Minibinder design against an IS110 family transposase

A glycine, the one residue without a side chain, lies among the strands that form this site on an IS110 family transposase from Streptococcus pneumoniae. Around it are hydrophobic residues, with tyrosines toward one side and aspartates toward the other.

Target sequence: MDNQVDLKYYIWRYSHALCGIDVAKNKHDVTALNVSGKTVLKPLTFSNNKAGFELLDLSLRQLNQDYLIALEDTGHYAFNLLNFLHEQGYKVYTY

Starting binder, 79 residues: DIEITSRVGDYILKAVQEDGKFIYSVQDLAGPDGKPKEFKKAEDFIQEVLKTPNLEALIQAFMIYLRAAKVERAEAAAQ

Folding the sequences together gives this model.
Amino acid sequence: MDNQVDLKYYIWRYSHALCGIDVAKNKHDVTALNVSGKTVLKPLTFSNNKAGFELLDLSLRQLNQDYLIALEDTGHYAFNLLNFLHEQGYKVYTY
Amino acid sequence: DIEITSRVGDYILKAVQEDGKFIYSVQDLAGPDGKPKEFKKAEDFIQEVLKTPNLEALIQAFMIYLRAAKVERAEAAAQ
């Protein structure tokens, strides 16, 4: 087992809410857990455009967690979302 | 019926649709019993994966849950 993977898990589990985004062409889906592992954002769909990104941002800020956002770097489909998340100051893990 | 499967190292994560509802499972192939644990609730499935010190497995469990929930919403809207 990779010690670096274990260390990332422990840092994540005790430091951040985890926000997972499933990236697609036209729409994305998101859910989030708090640091205790409880769902704080039930699955939500948002459009792959500025209006959808603003809905995501509002939803996450209303929950007031310290997020680590995980998404697959699909290249073209994820590009604008990744730029938006960076501009808003979110911590992003891509895989 | 729809099956959503992901493998992360020795973990096999699934959501399998039965009668319009998803059954989730976690299988640790390196574990002593090696048999899948099944869950009717996504929250219980995710709590089981949280016992695993593997961030990639947790992320894939999230993706399975998101995709299963999307199918359920789409099927509900079609009725």

The binder meets the site mainly through its second helix, helped by the first. All structures and binding effects described here are computed predictions, not bench measurements. Each mutant is built on and compared with the working design, initially the starting binder.

R67K alters a helix 2 arginine that forms a salt bridge with target D22. The replacement is predicted to leave binding unchanged and is not kept. Lysine still lies against D22 without the bridge, so that exact pairing may be dispensable.

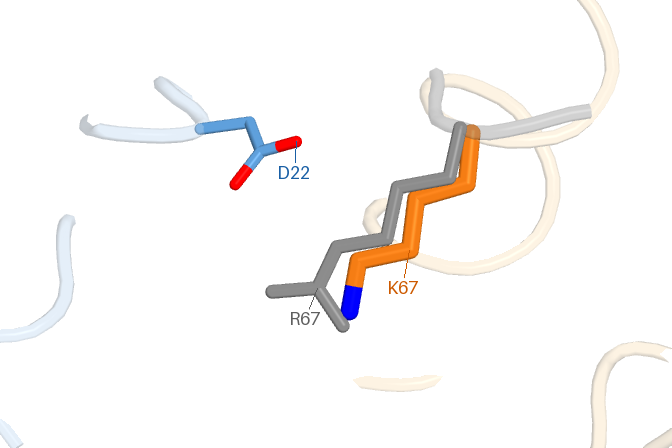
R67K beside target D22, with the old side chain gray, the new one orange and the target blue. The close-ups each come from a single predicted structure, whose polar contacts are dashed; the description keeps to bonds found in a majority of the models.

The next mutant combines L50F and Q60W. In helix 1, L50 touches target W12 and G37 and hydrogen-bonds to Y9 through its backbone; in helix 2, Q60 grazes target Y95. When it comes to this pair, predicted binding stays where it was, and neither is kept. F50 moves to target R13, S36 and G37, while W60 rests on Y95, apparently an even trade.

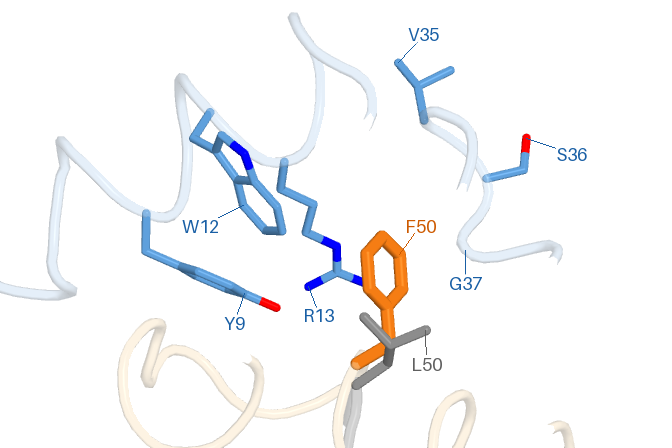
L50F with target Y9, W12, R13, S36 and G37.

K51R changes a helix 1 lysine with no lasting target contact. It renders the binder neither more nor less potent in the model and is set aside. Arginine finds no partner either, though binder E43 gains a hydrogen bond to target T39.

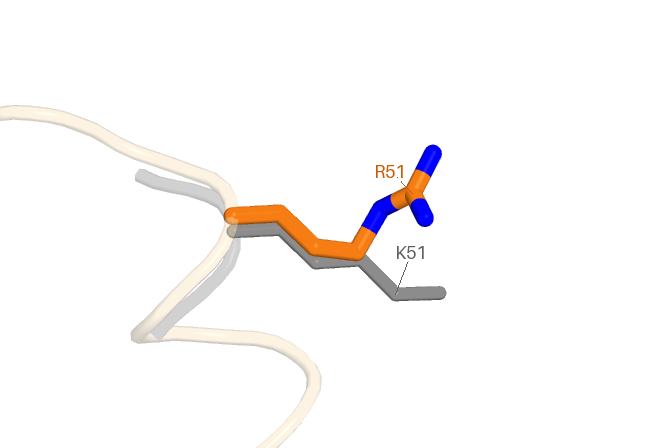
K51R, with no target residue near enough to be drawn.

L55F and K70R both fall in helix 2, where L55 touches target W12 and K70 only just reaches target D29. Together they strengthen predicted binding, and both enter the working design. F55 spreads over target Y9, W12, L18, L68 and Y93, and R70 forms a salt bridge with D29. A broad ring suits a hydrophobic patch and arginine suits a carboxylate, so either could be responsible.

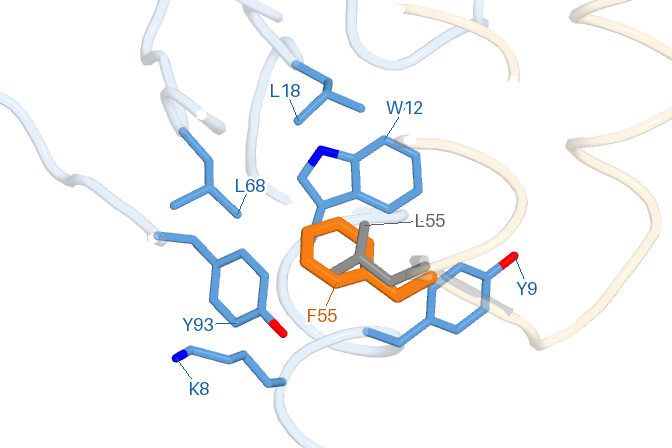
L55F among target Y9, W12, L18, L68 and Y93.

F62V shrinks a helix 2 residue that covers target L18, G20, T31 and L33. Here, computed binding gets much better, and V62 is carried forward. Valine retains only L33, and binder L50, P53 and F55 each lose some contact too, so the contacts do not explain the gain. Possibly the ring is too bulky for the helix to settle comfortably on the strands.

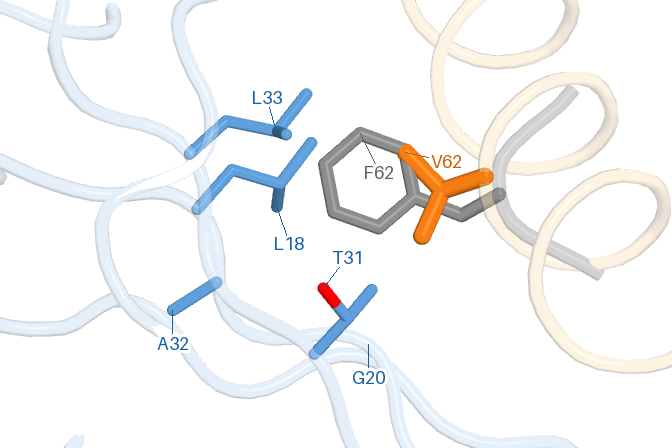
F62V with target L18, G20, T31 and L33.

E56D shortens a helix 2 glutamate that brushes target Y93. The modelled binder is neither more nor less potent, so E56 stays. Aspartate keeps the charge and only skims target V5 and Y93.

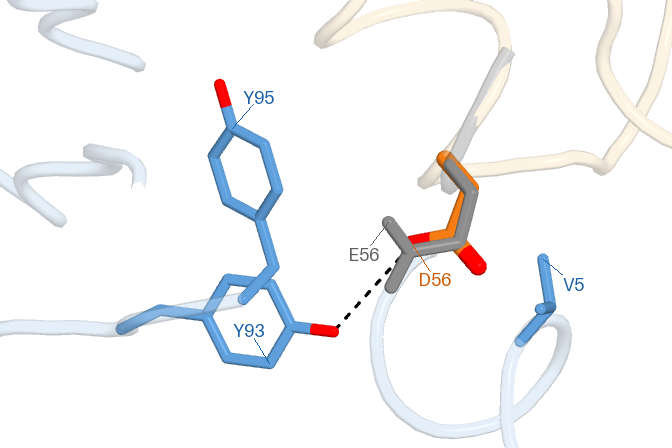
E56D near target V5, Y93 and Y95.

F45R in helix 1 comes with P53M in the loop between the helices; neither old residue holds a steady target contact. The pair leaves predicted binding unchanged and is dropped. R45 stays clear of the target, while M53 reaches target Y9. Binder L50 and L58 regain target W12, but extra contact at this edge seems to count for little.

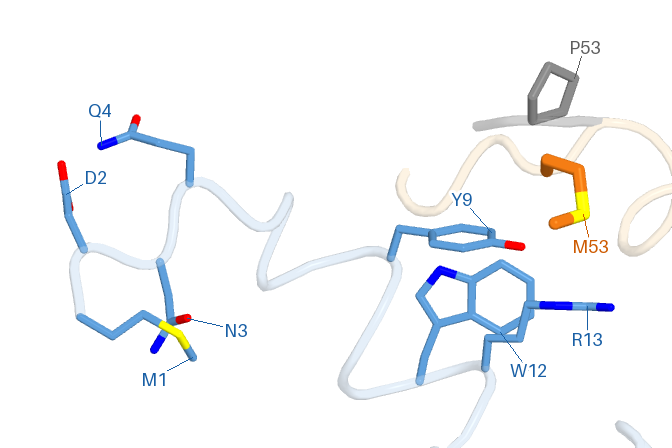
P53M near target Y9, W12 and R13.

Next come L50V and F55Y. At this stage L50 lightly touches target S36 and G37, and F55 sits on target L18 and L68. With these two, expected binding stays where it was, and neither is adopted. The V50 backbone hydrogen-bonds to target R13, and Y55 adds Y9, W12 and R13. Binder M63 loses target D22, which may offset the additions.

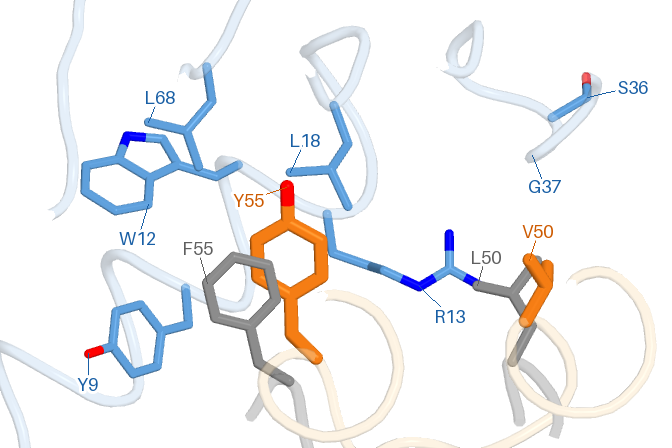
F55Y and L50V with target Y9, W12, R13, L18, G37 and L68.

Q60N and R73T alter helix 2, where Q60 grazes target Y95 and R73 makes a salt bridge with target D29 and a hydrogen bond to T45. They render the binder less potent in the prediction and are discarded. Neither new residue keeps hold of the target. Losing the arginine's polar bonds is the likelier cause, though it is not isolated.

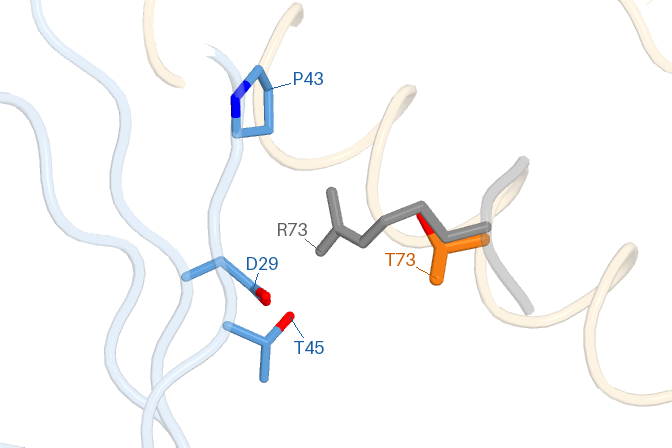
R73T with target D29, P43 and T45.

L50Q and R73L replace the leucine beside target S36 and G37 and the same arginine on target D29 and T45. This combination weakens predicted binding and is not retained. Q50 hydrogen-bonds to target R13 and the backbone of V35 and G37, but L73 has no stable partner. Both mutants lacking R73 fare worse, which suggests that its reach and charge matter.

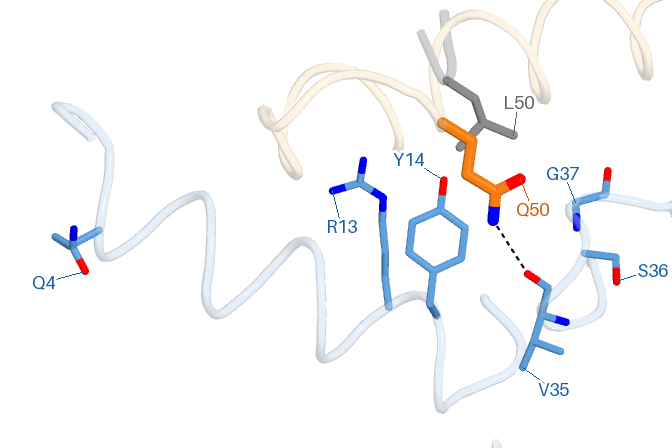
L50Q with target R13, V35, S36 and G37.

E43D in helix 1 is paired with P53G in the loop, at positions with no consistent target contact. In this case, modelled binding gets better, and both join the working design. D43 hydrogen-bonds to the side chain and backbone of target T39, while G53 lies loosely by target Y9. The shorter acid may hold the target's loop more neatly, or glycine may relax the binder's own loop; the mutant cannot separate the two.

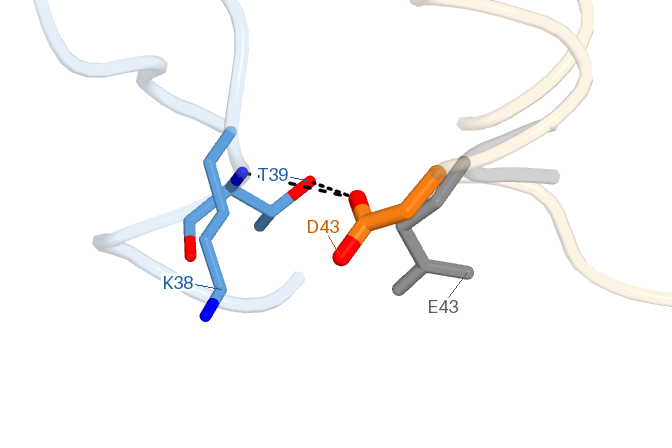
E43D beside target K38 and T39.

D43T and V62A replace the aspartate bonded to target T39 and the valine resting on target L33. The binder becomes less potent by prediction, so D43 and V62 remain. T43 only brushes T39, and A62 leaves L33 and hardly reaches target T31. Either the lost hydrogen bonds or an underfilled hydrophobic spot could account for this.

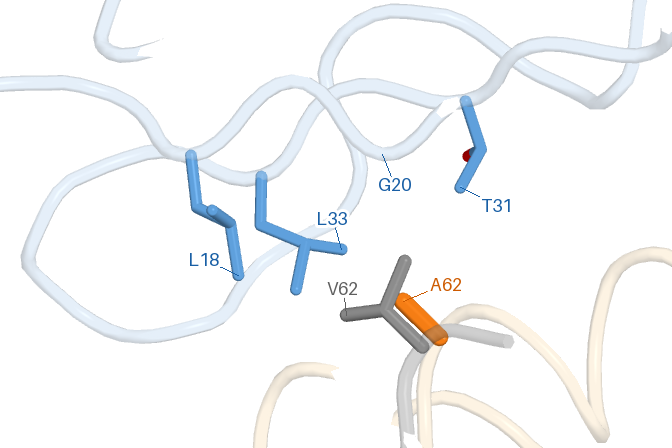
V62A with target L18, G20, T31 and L33.

G53M and E56W enlarge the glycine near target Y9 and the glutamate, which by now lies against target Y93 and hydrogen-bonds to it. They leave computed binding unchanged and are not taken up. M53 makes only glancing contact with Y9, and W56 shifts to target Y95, perhaps swapping one modest interaction for another.

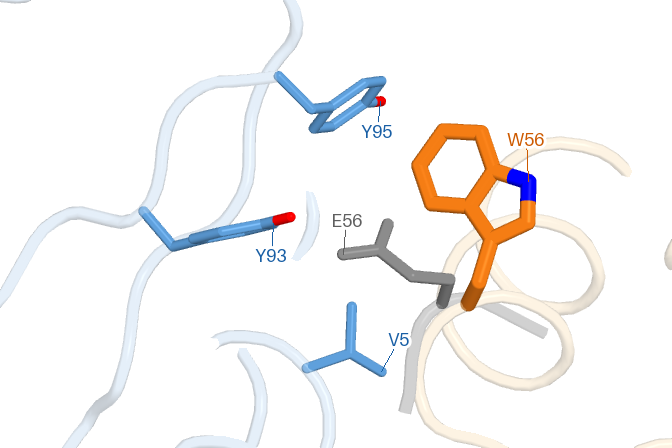
E56W near target V5, Y93 and Y95.

L58V trims a helix 2 leucine lying on target L18. As for its effect, predicted binding stays where it was, and L58 is retained. Valine scarcely reaches L18, suggesting that this contact bears little load.

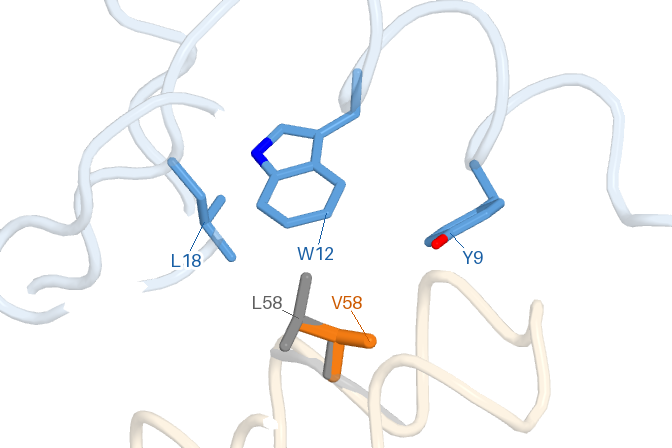
L58V with target Y9, W12 and L18.

F55L and E56S remove the ring on target Y9, L68 and Y93 and the glutamate bonded to Y93. They render the binder neither more nor less potent in the model and are not kept. L55 touches target Y9 and W12, while S56 loses touch with the target. The ring thus looks optional here, hinting that K70R mattered in the earlier pair.

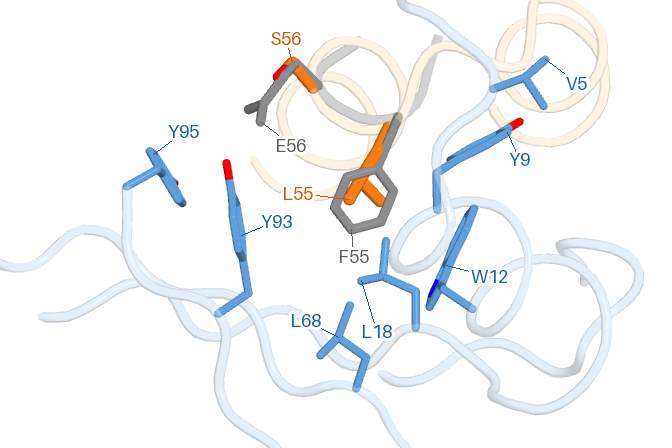
F55L and E56S with target Y9, W12, L68 and Y93.

F55Y, on its own, adds a hydroxyl to the ring on target Y9, L68 and Y93. It leaves predicted binding unchanged, and F55 stays. Tyrosine gives up Y93 for target R13 and L18, and binder M63 again loses target D22. The patch appears to accept either ring.

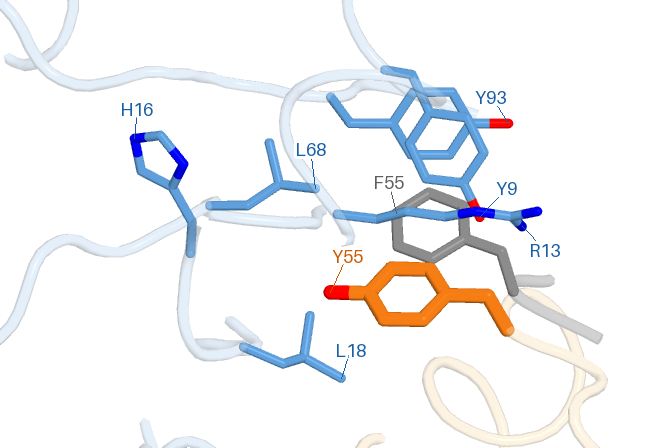
F55Y among target Y9, R13, L18, L68 and Y93.

The best design overall carries E43D, P53G, L55F, F62V and K70R. It is predicted to bind far better than the starting binder, with a confidently modelled interface.

Final sequence: DIEITSRVGDYILKAVQEDGKFIYSVQDLAGPDGKPKEFKKADDFIQEVLKTGNFEALIQAVMIYLRAARVERAEAAAQ

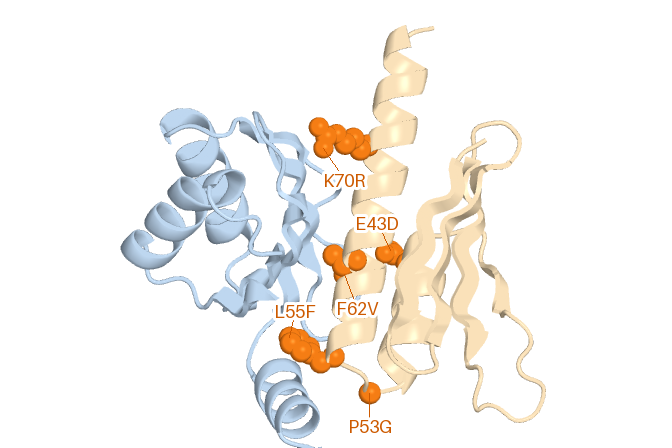
The final complex, with the target pale blue, the binder pale orange and the side chains that differ from the start as orange spheres.

The predictions favor a helix that lays hydrophobic side chains across the target's strands. Binder I59 covers target L18, A70, Y93 and Y95, M63 covers G20 through D22, and L66 covers D29 through T31 and P43. Binder I46 meets target L33, and Y65 and A69 meet target P43, although none of these positions is varied. The clearest preference is at binder position 62, where a compact, branched valine against target L33 far outperforms phenylalanine. Position 55 needs no particular ring, accepting leucine, phenylalanine or tyrosine.

Around that core, the models favor arginines at binder positions 70 and 73 facing target D29, arginine or lysine at 67 facing target D22, and aspartate at 43 bonded to target T39. The evidence for 43, 70 and 73 comes from paired replacements. Extra bulk at binder positions 50, 53, 56 and 60 brings no predicted gain in the mutants tried. The changes to avoid are a bulky ring at 62, an uncharged residue in place of R73, and giving up D43 and V62 together.